The target is a DUF2384 domain-containing protein from a Gammaproteobacteria bacterium: MVFEITDDTSDPRRLTQSVLQVIDLLDMYQAELARVLCLQCGDIGELVSAQRCLVTDTRAWEQAQLFVRFYRLLYDRMSSDGVAMRHWLRVENAALGGVPHLMIVDENRLADVVSYLERTE

The starting binder is a nanobody: QVKLEESGGGLVQAGGSLRLSCAASERSLRDYFMAWFRQAPGAEREFVAVIGPRNGIAYYADSVKGRFTISRDNAKVTVYLQMNNLKREDTAVYFCAVKGPGLLWNTEEDYAYWGQGTQVTVSS

This is the structural model for those sequences.
Amino acid sequence: MVFEITDDTSDPRRLTQSVLQVIDLLDMYQAELARVLCLQCGDIGELVSAQRCLVTDTRAWEQAQLFVRFYRLLYDRMSSDGVAMRHWLRVENAALGGVPHLMIVDENRLADVVSYLERTE
Amino acid sequence: QVKLEESGGGLVQAGGSLRLSCAASERSLRDYFMAWFRQAPGAEREFVAVIGPRNGIAYYADSVKGRFTISRDNAKVTVYLQMNNLKREDTAVYFCAVKGPGLLWNTEEDYAYWGQGTQVTVSS
Repeated sequence: MVFEITDDTSDPRRLTQSVLQVIDLLDMYQAELARVLCLQCGDIGELVSAQRCLVTDTRAWEQAQLFVRFYRLLYDRMSSDGVAMRHWLRVENAALGGVPHLMIVDENRLADVVSYLERTE
Repeated sequence: QVKLEESGGGLVQAGGSLRLSCAASERSLRDYFMAWFRQAPGAEREFVAVIGPRNGIAYYADSVKGRFTISRDNAKVTVYLQMNNLKREDTAVYFCAVKGPGLLWNTEEDYAYWGQGTQVTVSS
């Protein structure tokens, strides 16, 4: 059976669980997820403890949808190779113009990274 | 062929403890979320707990939170379920599972490989 990632971005609980899974799979910290979602560290703690879910129609919601899409695109591109995916994230990419991890976490350029992956398959 | 072998089940008095183990046959499975599900007689299989491969993030069903602890040893490609303060309603066949690529933790449809199960029976 071929494994396929399904994006369920309509359900707050599912999207919240999805972004938490993605950071584990990509070896990212909770503090980095807070930066990706434009949230504070306290907010991430509540998501991790399942006290709250992401709220629809917020900046964090939009970023979470992009973040899951980013993971799906990378997963497909790297043929499910987790080692390759984690490496790609942390190595200078000349075509993209930076290190994808830094662009996503520090530079608020998740959308640019997603657009790059959509164009270059 | 991927194989998951559960062990550690048995008969235990209410209030007692058991520790379940699930050994995976393939080293590559250490890179995946792994979970425990259970099925009581006449019931549908239900989610118990799941643990991630790197950050140790774990999620629990409400019915077991605070009593059960999931853990893993990636060197042995083994996941464990420590069950404390067992109750009669915990009586079930417990299954180990490896999560597929779906991003939801409590839906059995997102689990690709399953063990044969180990019986846990809690007597009053």

The site centres on a target helix bearing R14, Q17, S18, Q21, D24 and L25, flanked by the N-terminal loop, the loop at D27 and M28, and R86 on another helix. The nanobody's CDR1 and CDR3 meet the helix around Q21, while CDR2 lies near D24. Numbering runs sequentially along each chain rather than by an antibody scheme.

All structures and binding changes here are computed, and none was measured in the lab. Each candidate is made from, and compared with, the parent, meaning the best design so far.

## Candidate 1: F33A

Q: The binder's F33, in CDR1, rests against the target's Q21, D24 and L25. What does F33A do?

A: It is predicted to weaken binding greatly, and the model finds no reliable pose. Alanine probably leaves a gap where the ring covered the helix.

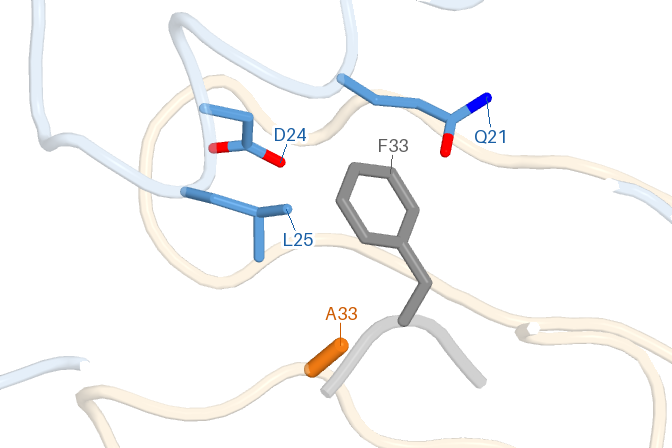
F33A beside target Q21, D24 and L25, with the old side chain gray, the new one orange and target residues blue. Here and below, any dashes link polar atoms that lie close in one sampled model; only those that persist from model to model count as bonds in the text.

## Candidate 2: L103W

Q: In CDR3, L103 contacts target I5, S18 and Q21, with a backbone hydrogen bond to Q21. How does L103W compare?

A: Predicted affinity rises sharply, and this becomes the parent. Tryptophan keeps those contacts and adds target V22 and Y71, while binder L104 reaches target R13. The larger ring likely fills hydrophobic space that leucine left open.

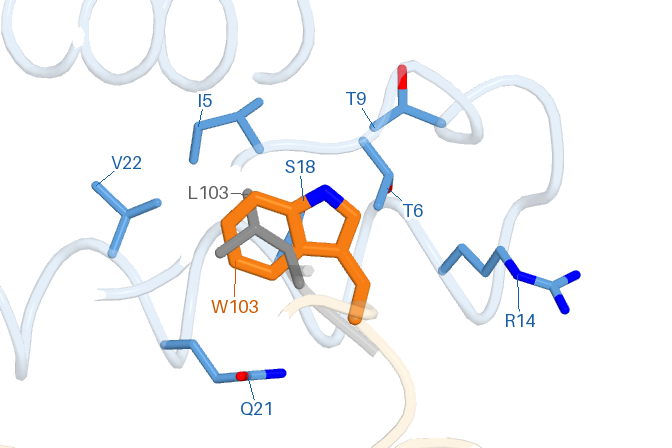
L103W with target I5, S18, Q21, V22 and nearby residues.

## Candidate 3: G100K

Q: G100, in CDR3, only grazes target F3. What follows from G100K?

A: The candidate is predicted to bind far more weakly, with no dependable placement. A long, charged side chain may fit poorly beside the target's aromatic ring.

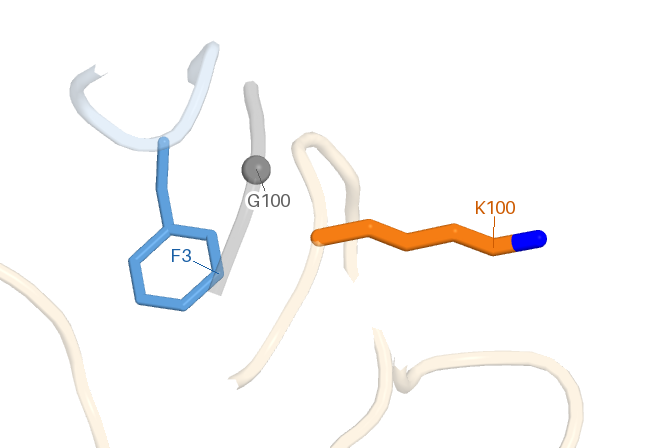
G100K near target F3.

## Candidate 4: W105G

Q: CDR3's W105 lies against target Q17, L20 and Q21, and its backbone hydrogen-bonds to Q17. What is the effect of W105G?

A: It is expected to reduce affinity greatly. Glycine only brushes Q21, the binder shifts, and its W103 loses the S18 contact and the bond to Q21. New contacts form elsewhere but apparently cannot replace the ring's broad cover of the helix.

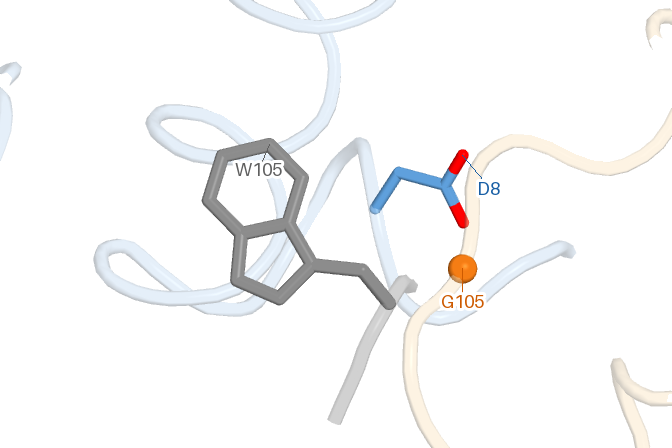
W105G near target D8, with the old binder laid onto the new pose.

## Candidate 5: P53Q and G100R

Q: P53, in CDR2, lightly touches target D24 and L25, and G100 skims target F3. How do P53Q and G100R fare together?

A: Predicted affinity falls steeply, and no trustworthy pose emerges. Arginine may repeat lysine's difficulty at position 100, but losing proline's rigidity could also matter.

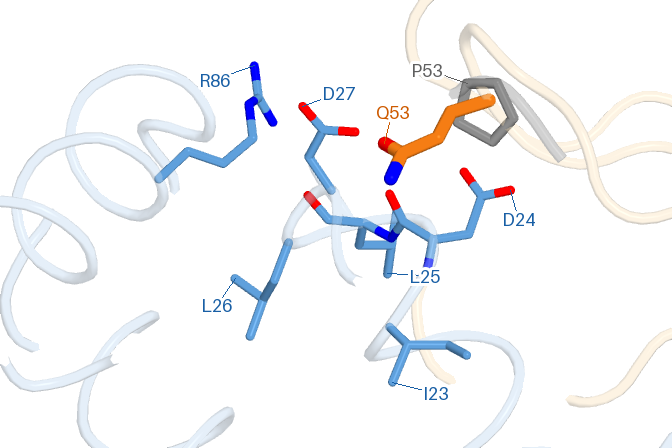
P53Q near target D24, L25 and R86, with the variant laid onto the parent's pose.

## Candidate 6: F33L and W103L

Q: F33 now contacts target F3, Q21, D24 and L25, while W103 meets target I5, S18, Q21, V22 and Y71. What happens with F33L and W103L?

A: The pair is predicted to weaken binding severely, leaving the pose uncertain. Undoing the earlier tryptophan gain probably contributes, so the cost of F33L alone is unknown.

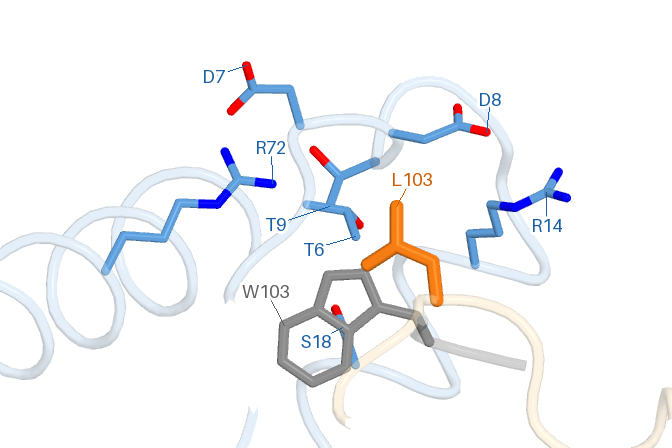
W103L near target T6 to T9, R14 and S18, with the variant laid onto the parent's pose.

## Candidate 7: N106I

Q: N106, in CDR3, makes glancing contact with target R13 and Q17. What does N106I change?

A: The candidate is predicted to bind much more weakly. Isoleucine only grazes Q17. Binder Y59 gains a hydrogen bond to target R13 but leaves L20 and V48, and binder R54 loses packing against target D24. A hydrophobic group may suit this polar spot poorly, though the local contacts hardly explain so large a drop.

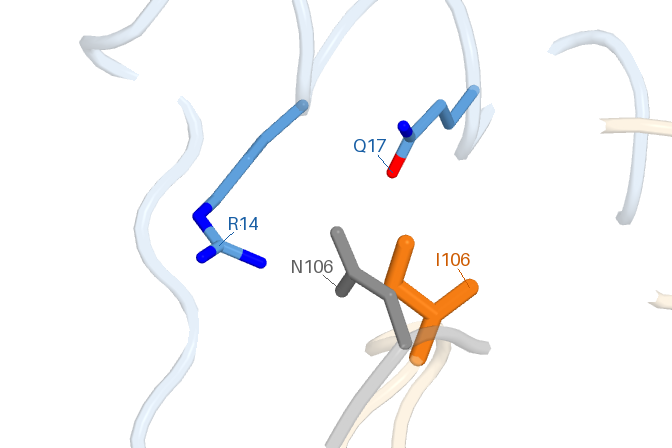
N106I near target R14 and Q17, with the old binder laid onto the new pose.

## Candidate 8: Y32R and G52S

Q: CDR1's Y32 rests on target M1 and hydrogen-bonds to its backbone, and CDR2's G52 just reaches target D24. What comes of Y32R with G52S?

A: They are expected to reduce affinity sharply, and the model cannot place the binder with confidence. Charge beside the target's hydrophobic N-terminal residues or crowding near D24 could be responsible.

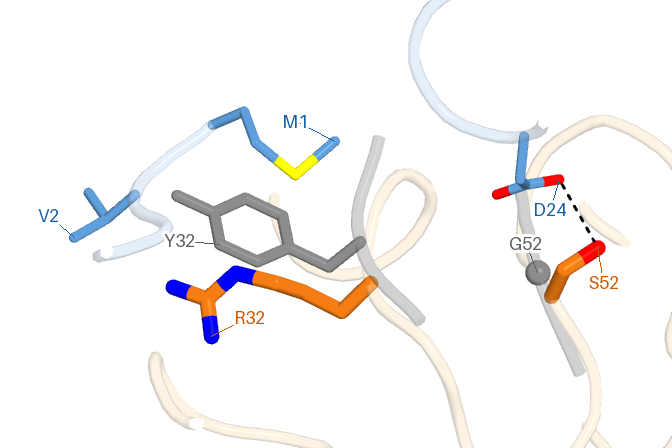
Y32R and G52S with target M1, V2 and D24.

## Candidate 9: N55Q and I57T

Q: In CDR2, N55 makes a backbone hydrogen bond to target D24 and also bonds to the backbone of target M28. I57 leans on target I23 and D24. What do N55Q and I57T do?

A: They are predicted to strengthen binding greatly, and both enter the parent. Q55 keeps the D24 bond, hydrogen-bonds to D27's side chain and backbone, and contacts Y29. T57 bonds to D24 through both hydroxyl and backbone, and binder G56 adds another backbone bond to it. These donors likely suit the acidic patch, though neither mutation can be credited alone.

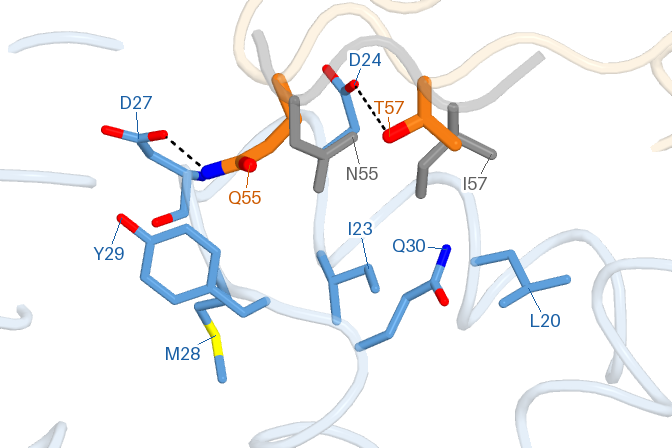
N55Q and I57T with target D24, D27, M28, Y29 and their neighbours.

## Candidate 10: N106W

Q: In this parent, N106 only brushes target Q17. How does N106W fare?

A: Predicted affinity falls a long way. Tryptophan contacts target R13 and Q17, but binder G56 and T57 lose their backbone bonds to D24, and P53 leaves L25. As with isoleucine, a larger, more hydrophobic residue here seems to disturb CDR2's hold.

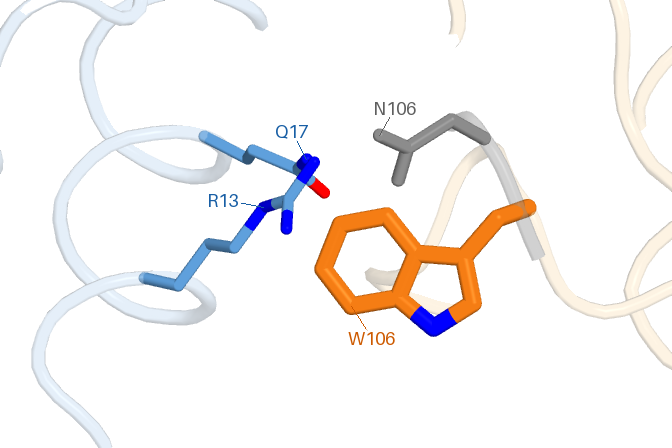
N106W beside target R13 and Q17.

## Candidate 11: G56S and W103S

Q: G56 hydrogen-bonds to target D24 through its backbone, and W103 still spans target I5, S18, Q21, V22 and Y71. What is the result of G56S with W103S?

A: The candidate is predicted to bind far more weakly. The pose moves, the serines merely skim D24 and Q21 respectively, and binder Q55 loses target D27 and Y29. Losing the large ring is a plausible cause, but the CDR2 turn may also need glycine.

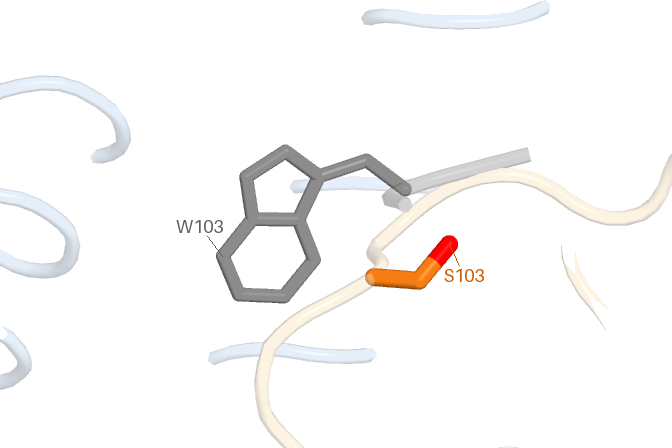
W103S, with the old binder laid onto the new pose and no target residue close enough to draw.

## Candidate 12: Y32L and G102L

Q: Y32 now sits against target F3, and CDR3's G102 grazes target Q21. What follows from Y32L and G102L?

A: They are expected to enhance affinity, and both join the parent. L32 keeps the F3 contact, and L102 meets target I5, S18 and Y71. Binder P101 gains I5 and Y71, K99 hydrogen-bonds to Q21, and W103 gives up its packing on I5, Q21 and V22. Leucine at 102 appears to take over part of this hydrophobic patch, although its share of the gain is not isolated.

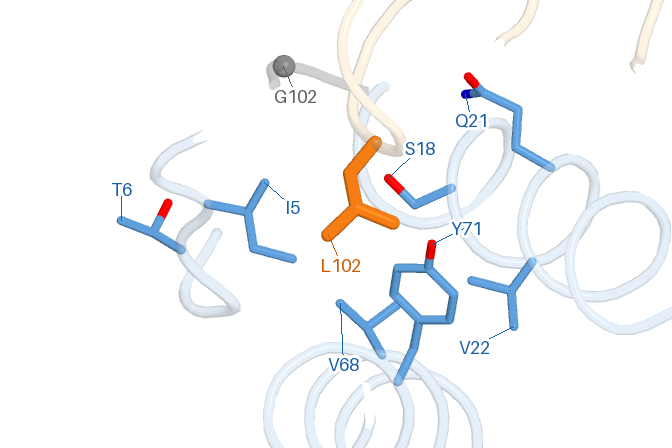
G102L among target I5, S18, Y71 and nearby residues, with the old binder laid onto the new pose.

## Candidate 13: D31R

Q: D31, in CDR1, lies at the edge of contact with target L25 and R86. What does D31R do?

A: It is predicted to weaken binding greatly, and no credible pose results. The charge reversal probably creates repulsion with R86, which already has binder R54 close by.

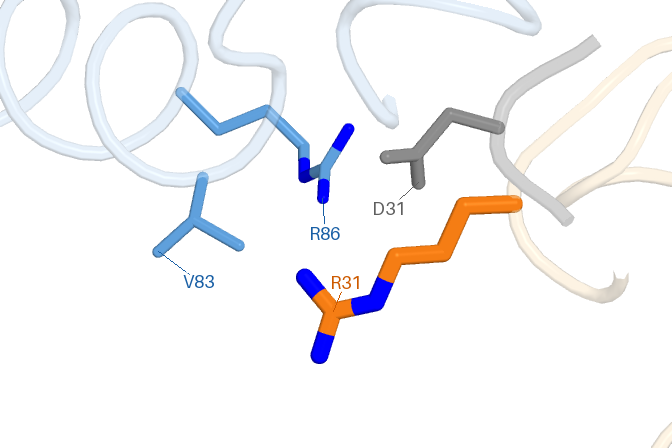
D31R near target V83 and R86.

## Candidate 14: Q55F and W103L

Q: Q55 hydrogen-bonds to target D24, D27 and M28 and contacts Y29. W103 now lies along target T6 to T9, R14, S18 and V68, with backbone bonds to S18 and Q21. How do Q55F and W103L compare?

A: Predicted affinity falls sharply. F55 touches D27 and M28 but retains only the backbone bond to D24, and binder G56 loses its own. L103 just brushes Q21, V22 and V68. Lost hydrogen bonds and lost packing could both contribute.

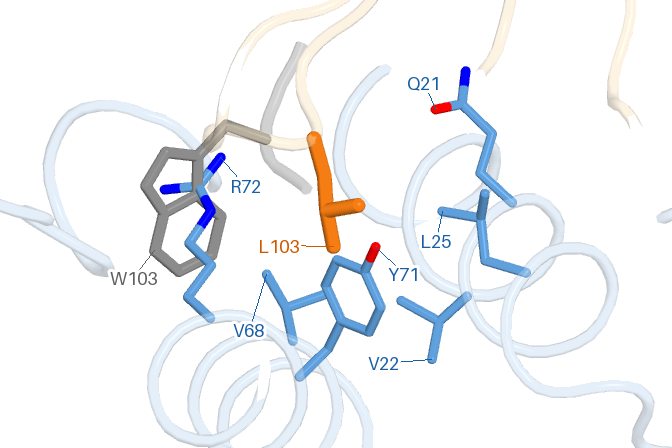
W103L near target Q21, V22 and V68, with the old binder laid onto the new pose.

## Candidate 15: G100A

Q: G100 lightly touches target F3 and Q21. What is the effect of G100A?

A: Predicted affinity is about the same, and the parent stays. Alanine settles against F3 and binder L102 gains a backbone bond to Q21, while P101 loses Y71 and N106 loses a bond to Q17. There seems to be room for a methyl group, unlike the longer, charged side chains.

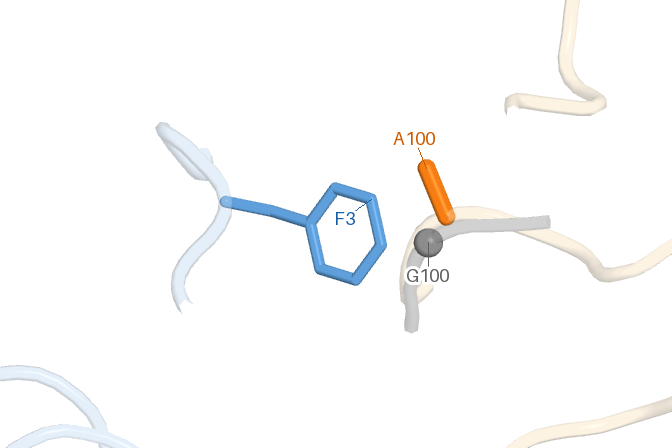
G100A beside target F3.

## What the predictions favor

The best design carries Y32L, N55Q, I57T, G102L and L103W. It has a confidently modelled interface and is predicted to bind far more tightly than the start: QVKLEESGGGLVQAGGSLRLSCAASERSLRDLFMAWFRQAPGAEREFVAVIGPRQGTAYYADSVKGRFTISRDNAKVTVYLQMNNLKREDTAVYFCAVKGPLWLWNTEEDYAYWGQGTQVTVSS

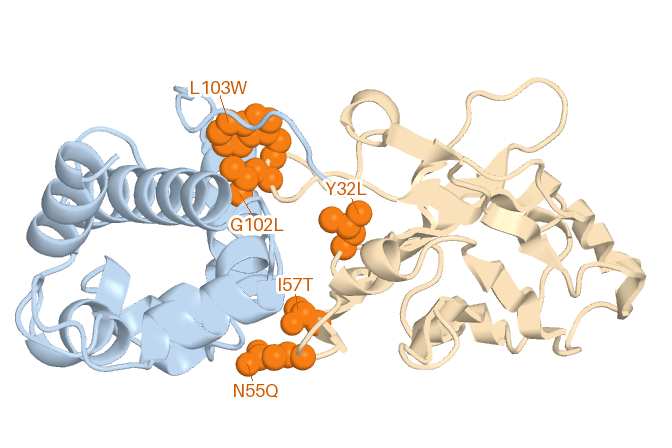
The final complex, with the target pale blue, the binder pale orange and side chains that differ from the start as orange spheres.

The predictions favor aromatic cover of the target's central helix, with binder F33 over Q21, D24 and L25, and W105 over Q17, L20 and Q21. They also favor tryptophan at 103, which ends up between the helix and the N-terminal loop. Leucines at 32 and 102, tested only together, suit target F3 and the patch formed by I5, S18 and Y71.

Around the target's acidic D24 and D27, the predictions favor hydrogen-bond donors, supplied by binder Q55, T57 and the CDR2 backbone, including G56. Binder position 100 does best with glycine or alanine, and 106 with the small, polar asparagine facing target R13 and Q17. The changes to avoid are shrinking the aromatics at 33, 103 and 105, putting hydrophobic bulk at 106, and adding long, positive side chains at 100 or at 31, near the target's R86.